# Reading an antibody interface on a sulfur carrier protein

Our target was the sulfur carrier subunit of molybdopterin synthase from Loigolactobacillus. The site combined a largely hydrophobic patch of strands and loops with an acidic helix residue and the C-terminal tail.

Here is the target: MFTVKLFAVLAEQVAQNEVQLPLKTPITAATVKQAMAKKFPQTTPVLTDCLVAVNQTFVTDESFQPEEVREVALIPPVSGG

And here is the starting antibody Fv: VH: QVQLQESGPGLVKPSETLSLTCTVSGFTDEDEAVHWVRQAPGKGLEWLGVIYVIGIHGYNTPFTSRLTISVDTSKNQFSLKLSSVTAADTAVYYCARHDGSDNFHWGQGTLVTVSS VL: EIVLTQSPDFQSVTPKEKVTITCRASQSVSNYLHWYQQKPDQSPKLLIKHATTLVSGIPSRFSGSGSGTDFTLTINSLEAEDAATYYCQQAKGLPFTFGQGTKLEIK

Predicted structure:
């Protein structure tokens, strides 16, 4: 289980600033979004455009082993307005 | 009332580190960010990287080994360091505040010249 | 990386004419496409956000259209102060990228 920090509309949709997600090897931006969509299906439309950060750095194509990951964040491209 | 001000040395020697500071008047949300963009003389705009107030950051691929972007929220300052500079790094450097409504508020820019 | 290609690179135009500048993305950016105006020795100024939304304070002669990969900035009746370089920028994914720019001059 991994702590995933949520911001803006994602945090509002689930009424939490952090969630626990089961992330499987390999951990990638895509698999983080897949796990989030599975646990919270209402977030799926927003997740398409979200950025993923691992250990405070935005990631694109990188893959990680579970022991490499200390924190994960999902950042929507638009926070409101 | 919101202002961004870039500051830095203006002239940097080749192989040294370029250091810039962007001072921003106040932050309201943790999802705000500062972007760094540069423009070589007579050329187009080049995105360098972003840092969010909460510290999450990312760099444009060519700069990942040379670029460091940081934030000090106690001073409302964002910093850029670019190591091992060459003449190709001569440019006007801008900081731009990205607010929660996808508006970008640009500083006036500061010219950095890399020359011996 | 998403490449944005603007057309034309340069255009010399007569006041009061309609001007159209296009931006084509190498892959879909949905509506995460912004337009900037930059005059000499000035920082870029945001004109249009999200492909079609006119920014507060920007004259209504400016408009944006398109989605996905093909976008257009239109200046309906050109004024002399519109002489500038115009850039499109995508914010769909990192790294953010800009088009190469379109310089407009007044005849």
């Amino acid at each position: 289980m991994f702590t995933v920090k949520l911001f803006a509309v994602l945090a509002e949709q689930v009424a939490q600033n952090e969630v626990q997600l089961p992330l499987k090897t390999p951990i990638t931006a895509a698999t983080v979004k897949q796990a989030m969509a599975k646990k919270f299906p209402q977030t799926t439309p927003v997740l398409t455009d979200c950025l993923v950060a691992v250990n405070q750095t935005f990631v694109t194509d990188e893959s990680f082993q579970p022991e490499e990951v200390r924190e994960v964040a999902l950042i929507p491209p638009v926070s409101g307005g | 009332q919101v202002q961004l001000q870039e500051s830095g040395p203006g002239l940097v020697k080749p192989s040294e580190t370029l250091s810039l500071t962007c001072t921003v008047s106040g932050f309201t949300d943790e999802d705000e960010a500062v972007h760094w963009v540069r423009q070589a003389p007579g050329k187009g705009l080049e995105w360098l990287g972003v840092i969010y107030v909460i510290g999450i950051h990312g760099y444009n691929t060519p700069f990942t080994s040379r670029l460091t972007i940081s934030v000090d929220t106690s001073k409302n300052q964002f910093s850029l360091k670019l190591s091992s500079v060459t003449a190709a790094d001569t440019a006007v450097y801008y900081c731009a505040r990205h607010d929660g409504s996808d508006n970008f508020h640009w500083g006036q820019g500061t010219l950095v010249t890399v020359s011996s | 990386e998403i490449v944005l290609t603007q057309s034309p690179d340069f255009q010399s135009v007569t006041p009061k004419e309609k001007v159209t500048i296009t931006c084509r993305a190498s892959q879909s950016v949905s509506n995460y496409l912004h337009w900037y105006q930059q005059k000499p020795d000035q920082s870029p100024k945001l004109l249009i956000k999200h492909a079609t939304t006119l920014v507060s304070g920007i004259p209504s002669r400016f408009s944006g259209s398109g989605s996905g990969t093909d976008f257009t900035l239109t200046i309906n009746s050109l004024e002399a102060e519109d002489a500038a370089t115009y850039y499109c920028q995508q914010a769909k994914g990192l790294p953010f990228t800009f088009g190469q720019g379109t310089k407009l001059e007044i005849k």

Residues are numbered sequentially along each chain, not by an antibody scheme. However plausible they look, all the structures and binding effects were computed, not measured. Each variant was made from, and compared with, the best design so far, which I will call the parent sequence.

## The hydrophobic patch and its rim

We began with heavy-chain Asp31Tyr, Ile54Tyr and Gly58Tyr. The original residues had, respectively, grazed target Ala8, rested on Phe7 and brushed Phe58. Predicted affinity fell sharply. No reliable pose emerged, so crowding by three large rings is only a guess.

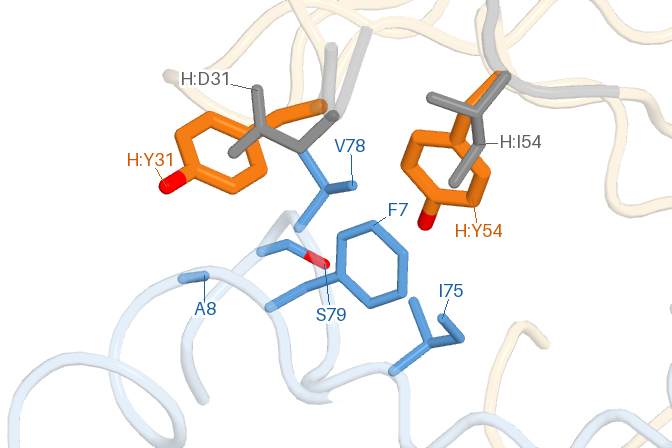
Heavy-chain Ile54Tyr and Asp31Tyr near target Phe7 and Ala8, with old side chains gray, new ones orange and target residues blue. Each close-up shows one of several predicted models, with close polar atoms joined by dashes; the text counts only contacts that most of the models share.

Next came heavy-chain His57Lys and Asp102Gly with light-chain Tyr32His. His57 had hydrogen-bonded to target Gln56, Thr57 and Phe58, Asp102 had leaned on target Val78, and Tyr32 had bonded to target Asp49 while lying against Pro77. Predicted binding was essentially unchanged. Lys57 kept only the backbone-to-backbone bonds, Gly102 skimmed the tail, and His32 still bonded to Asp49. The histidine side chain at heavy-chain 57 therefore looked dispensable.

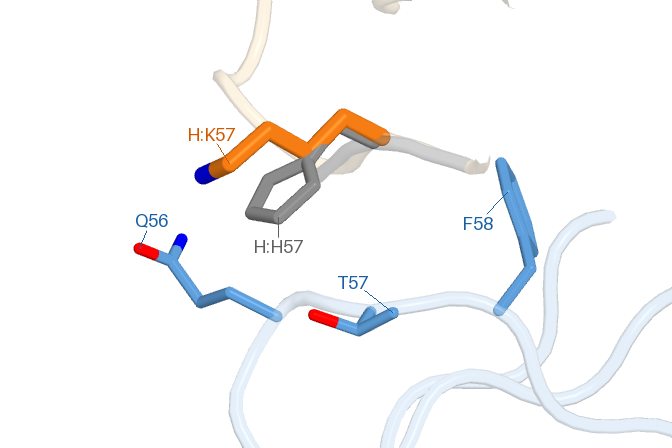
Heavy-chain His57Lys beside target Gln56, Thr57 and Phe58.

What about heavy-chain His57Tyr, at that same hydrogen-bonding position, together with Ile56Val? The isoleucine had covered target Ala53, Gln56 and Phe58. This was a much poorer predicted binder, with no dependable pose. A shorter side chain may have covered less of the patch, though the tyrosine could equally have been responsible.

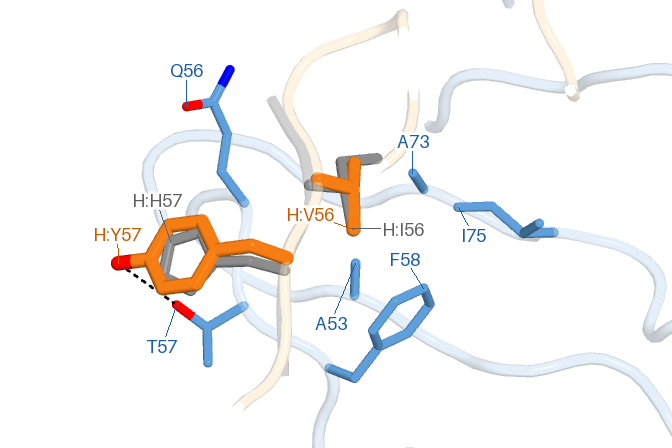
Heavy-chain Ile56Val and His57Tyr near target Ala53, Gln56 and Phe58.

Another variant combined heavy-chain Ile54Leu, over target Phe7, with light-chain Tyr32His, at target Asp49, and light-chain Leu94Ala, whose leucine had met target Leu51 and Phe58. The modelled interaction got weaker. The pose was uncertain, but since His32 had been tolerated, I would suspect the two hydrophobic mutations.

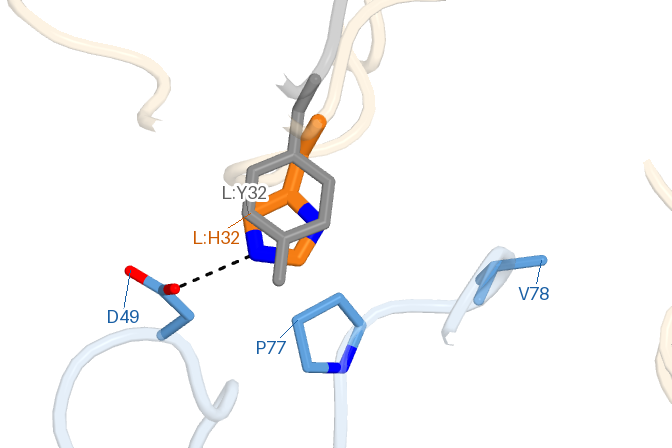
Light-chain Tyr32His near target Asp49, Pro77 and Val78.

Heavy-chain Asp31Ser and light-chain Tyr32Gln then altered the faint contact with target Ala8 and the bond to target Asp49. Predicted affinity held about level. Ser31 had no lasting partner and Gln32 lost the bond, while heavy-chain Asp102 and light-chain His50 gained contact with target Ser79, possibly compensating.

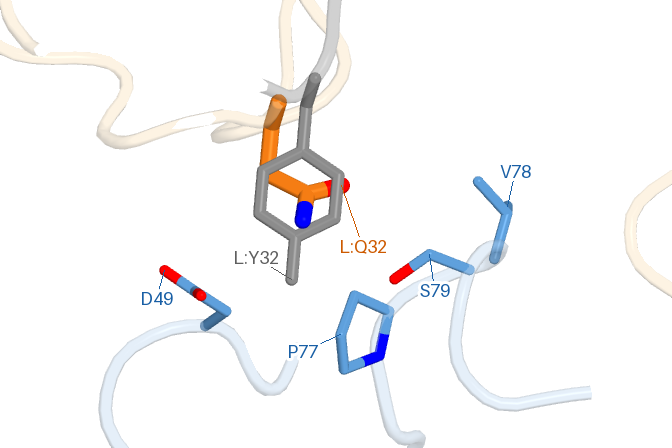
Light-chain Tyr32Gln near target Asp49, Pro77 and Ser79.

Now consider heavy-chain Asp29Ser with Asp31Leu. The first aspartate had made no stable contact, and the second had only just reached target Ala8. The result was a large predicted gain, and this became the parent sequence. Leu31 settled against target Phe7 and Ile75, Ser29 stayed unengaged, and heavy-chain Asp102 picked up packing with target Ser79. Replacing a charge with a hydrocarbon beside nonpolar residues is the likeliest explanation, although neither mutation was tested alone.

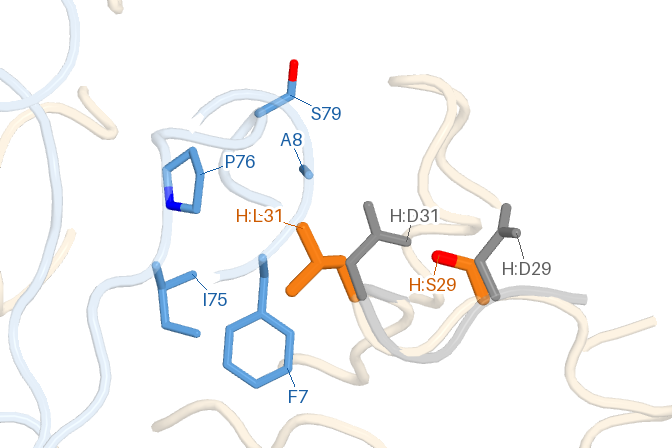
Heavy-chain Asp31Leu and Asp29Ser with target Phe7, Ala8 and Ile75.

## Around target Phe7 and Phe58

Heavy-chain Leu31Trp and Gly58Trp replaced that leucine on target Phe7 and Ile75 and the glycine beside target Phe58. Predicted binding was greatly reduced. The complex could not be placed with confidence, and either position may have lacked room for an indole.

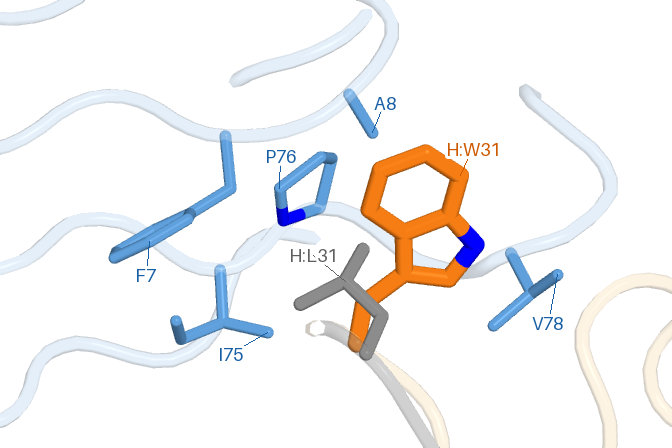
Heavy-chain Leu31Trp near target Phe7, Ile75 and Pro76.

The same leucine changed in heavy-chain Leu31Tyr, this time with Gly55Thr and His57Ile. Gly55 had brushed target Gln56, and His57 had paired with the target backbone. A large predicted loss followed, without a trustworthy structure. Every variant with an aromatic at heavy-chain 31 had fared badly, suggesting a size limit, but each carried other suspects.

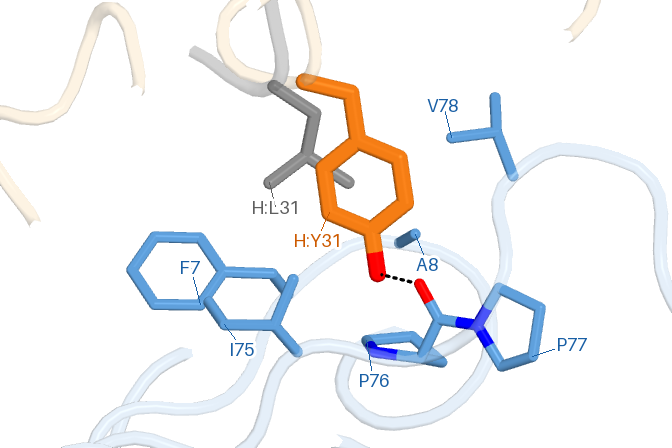
Heavy-chain Leu31Tyr near target Phe7, Ala8 and Ile75.

Then came heavy-chain Tyr52Asn and His57Phe with light-chain Tyr32Asn. Tyr52 had lain across target Phe58 and Ile75, while the other two had supplied the hydrogen bonds we have met. The modelled interaction got far weaker. Phe57 kept the backbone pairing and Asn32 bonded to target Asp49, but Asn52 hardly reached target Phe58. The pose shifted, breaking a backbone bond from heavy-chain Ile54 to target Gln56 and a contact between heavy-chain His98 and target Val78. Losing the ring at 52 plausibly removed an important support.

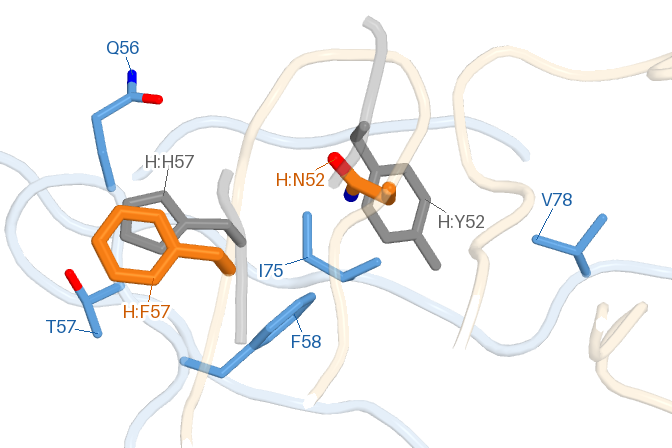
Heavy-chain His57Phe and Tyr52Asn near target Gln56, Phe58 and Ile75.

## The tail and the backbone pairing

At the tail, heavy-chain Asp102Arg and Phe104Ile changed two residues that had pressed against target Ser79, the aspartate also bonding to its backbone. Predicted affinity scarcely moved. Arg102 only grazed target Val78 and Ile104 had no regular partner, suggesting that the old contacts brought little net benefit.

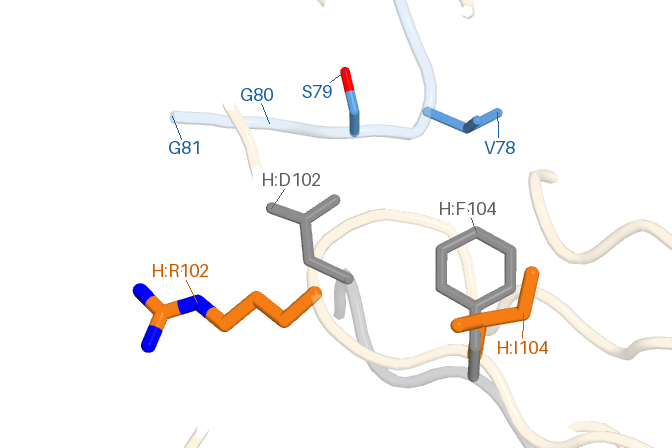
Heavy-chain Asp102Arg and Phe104Ile along target Val78 through Gly81.

Heavy-chain Gly55Leu and Ile56Leu arrived with light-chain Ala91Phe. Ile56 had sat on target Ala53, Gln56, Phe58 and Ile75, while the glycine and alanine had lightly touched target Gln56 and Ser79, respectively. This variant was a poorer predicted binder. Leu56 kept the same partners, and Leu55 and Phe91 made only glancing contacts, but heavy-chain Ile54 lost its backbone bond to target Gln56. The loop may have been distorted.

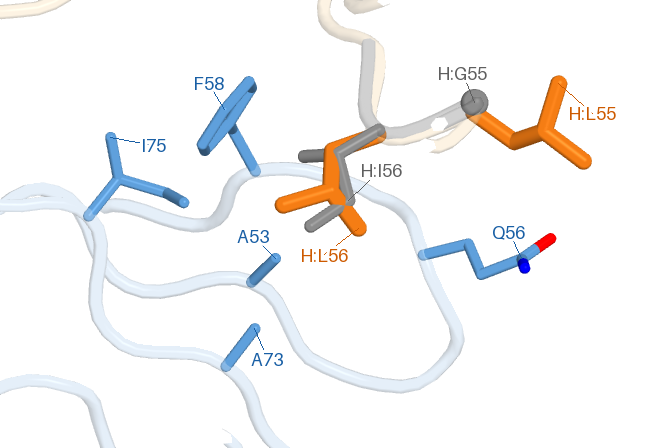
Heavy-chain Ile56Leu and Gly55Leu near target Ala53, Gln56 and Phe58.

Heavy-chain His57Lys and light-chain Tyr32His returned as a pair, replacing the side chains bonded to target Thr57 and Asp49. There was no appreciable predicted gain or loss. Lys57 gave up the Thr57 bond but retained the backbone pairing, and His32 reproduced the tyrosine's contacts, which apparently sufficed.

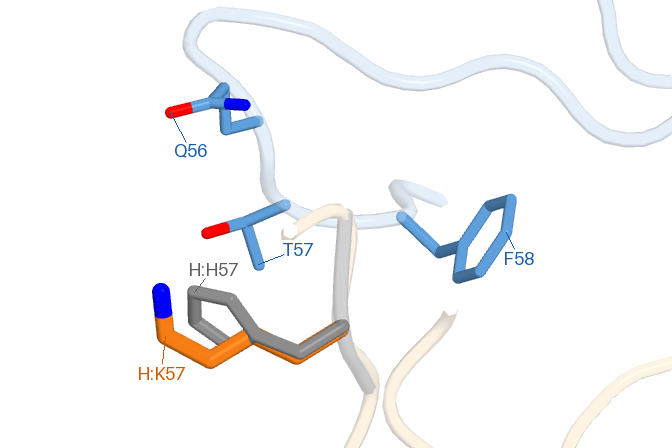
Heavy-chain His57Lys with target Gln56 through Phe58.

Light-chain Tyr32His, at target Asp49, was next paired with heavy-chain His98Glu, whose histidine had rested against target Val78 and Ser79. Predicted binding stayed much the same. His32 held its partners, Glu98 had no consistent contact, and heavy-chain Asp102 stopped packing against Ser79. Again, this tail packing seemed expendable.

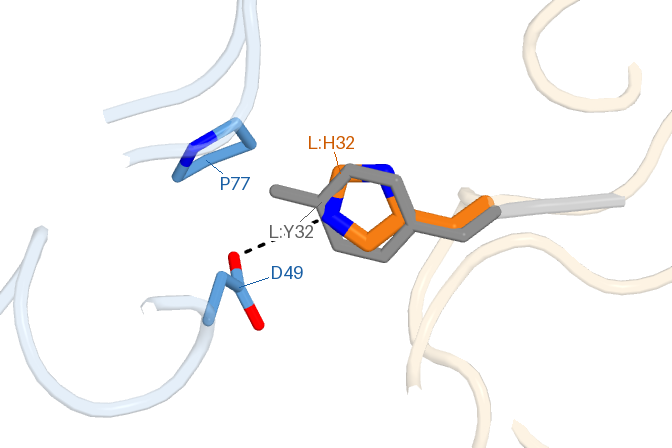
Light-chain Tyr32His beside target Asp49 and Pro77.

Combining heavy-chain His57Lys and His98Glu removed the histidines facing target Thr57 and the tail. The modelled interaction remained about as strong. Lys57 preserved the backbone pairing, Glu98 skimmed target Val78, and heavy-chain Asp102 moved its packing from Ser79 to Val78. Neither histidine appeared essential.

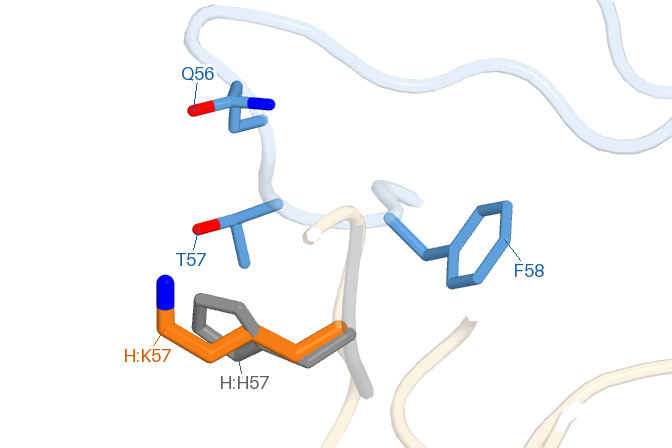
Heavy-chain His57Lys facing target Gln56, Thr57 and Phe58.

Take next heavy-chain Tyr52Phe and Gly55Lys with light-chain Gln89Arg. The tyrosine had covered target Phe58 and Ile75, the glycine had grazed target Gln56, and the glutamine had lacked a stable partner. Predicted affinity was effectively unchanged. Phe52 kept both contacts, suggesting that the ring mattered more than its hydroxyl, and Lys55 stayed peripheral. Arg89 bonded to the backbone of target Gly81, which light-chain His34 and Leu46 also reached, with no evident net reward.

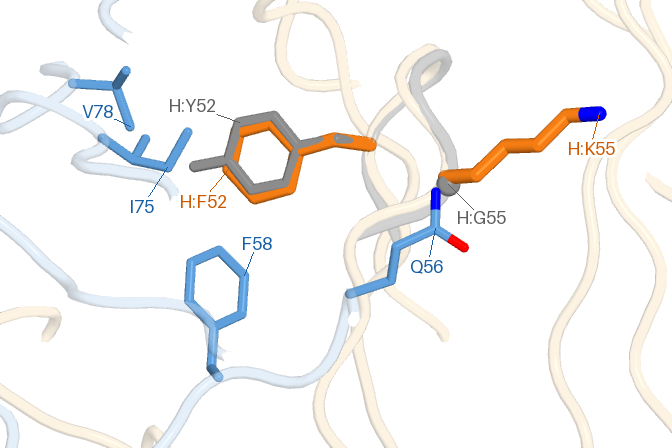
Heavy-chain Tyr52Phe and Gly55Lys near target Gln56, Phe58 and Ile75.

## Around target Val78, Asp49 and Phe58

Heavy-chain His98Gln and Asp102Gly changed the histidine against target Val78 and Ser79 and the aspartate bonded to Ser79. Predicted binding was improved, and both mutations entered the parent sequence. Yet Gln98 made no persistent contact and Gly102 merely brushed Val78, so the contacts do not explain the gain. The loop may have been relieved of strain or a partly buried charge. Since Gly102 had appeared in a neutral variant, any such effect probably depended on context.

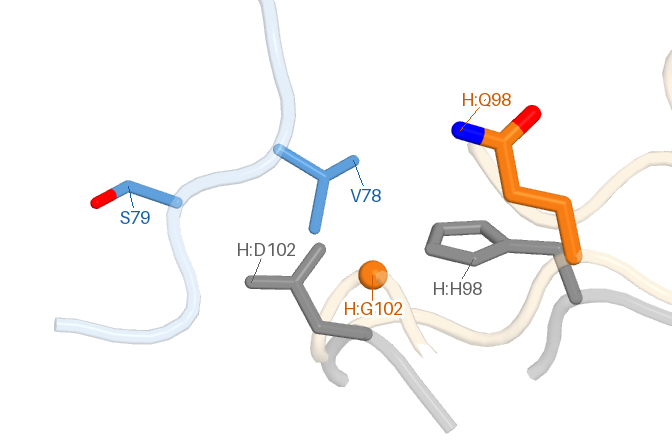
Heavy-chain Asp102Gly and His98Gln beside target Val78 and Ser79.

On that background came heavy-chain Gln98Glu with light-chain Tyr32His and Ala91Leu. Only the tyrosine had been steadily engaged, with target Asp49 and Pro77. Predicted affinity rose, and all three were carried forward. His32 kept those partners, Glu98 lightly touched target Val78, and Leu91 found no stable partner. Here too, the contacts offered no clear reason.

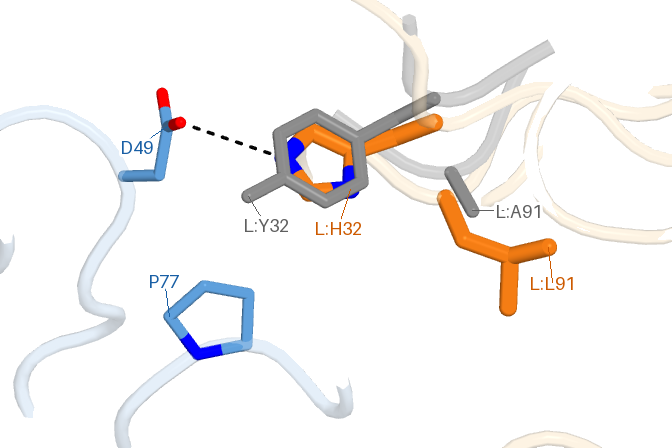
Light-chain Tyr32His and Ala91Leu with target Asp49 and Pro77.

Heavy-chain Gly58Ser and light-chain Thr53Gly altered residues that had just reached target Phe58 and Gly80, respectively. The predicted loss was large. Ser58 now pressed on Phe58, heavy-chain Val50 lost its contact with that ring, and Gly53 was disengaged. Even a small side chain at heavy-chain 58 may have intruded, which would fit the tyrosine and tryptophan variants, though none isolated this position.

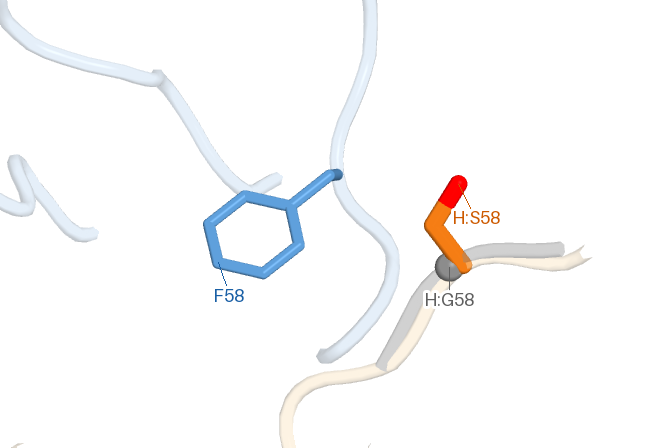
Heavy-chain Gly58Ser beside target Phe58.

## The whole interface

The best design, a far better predicted binder than the start, carried heavy-chain Asp29Ser, Asp31Leu, His98Glu and Asp102Gly with light-chain Tyr32His and Ala91Leu. Its interface was modelled with confidence.

Here is its sequence: VH: QVQLQESGPGLVKPSETLSLTCTVSGFTSELEAVHWVRQAPGKGLEWLGVIYVIGIHGYNTPFTSRLTISVDTSKNQFSLKLSSVTAADTAVYYCAREDGSGNFHWGQGTLVTVSS VL: EIVLTQSPDFQSVTPKEKVTITCRASQSVSNHLHWYQQKPDQSPKLLIKHATTLVSGIPSRFSGSGSGTDFTLTINSLEAEDAATYYCQQLKGLPFTFGQGTKLEIK

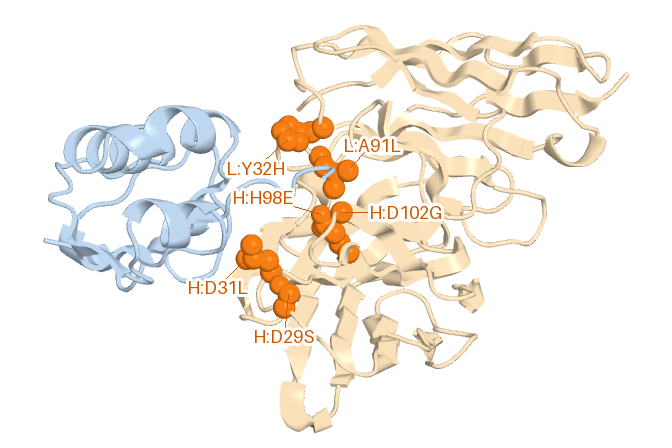
The whole final complex, with the target pale blue, the binder pale orange and side chains that differ from the start as orange spheres.

So what did this target want? The predictions favored hydrophobic cover for target Phe7, Phe58 and Ile75. On the heavy chain, that meant leucine at 31, an aromatic ring at 52, and the retained Val50, Ile54 and Ile56, joined by light-chain Leu94. Heavy-chain 57 paired with the target backbone and accepted histidine or lysine. At target Asp49, light-chain 32 offered a hydrogen bond from tyrosine or histidine, beside a salt bridge from light-chain Lys92 that was never varied.

The predictions disfavored variants that put aromatics at heavy-chain 31, replaced heavy-chain Gly58, or trimmed the side chains around target Phe58, although those mutations always came with others. Extra contact with the target's tail brought no predicted reward in itself, so the predictions favored fitting the hydrophobic patch first.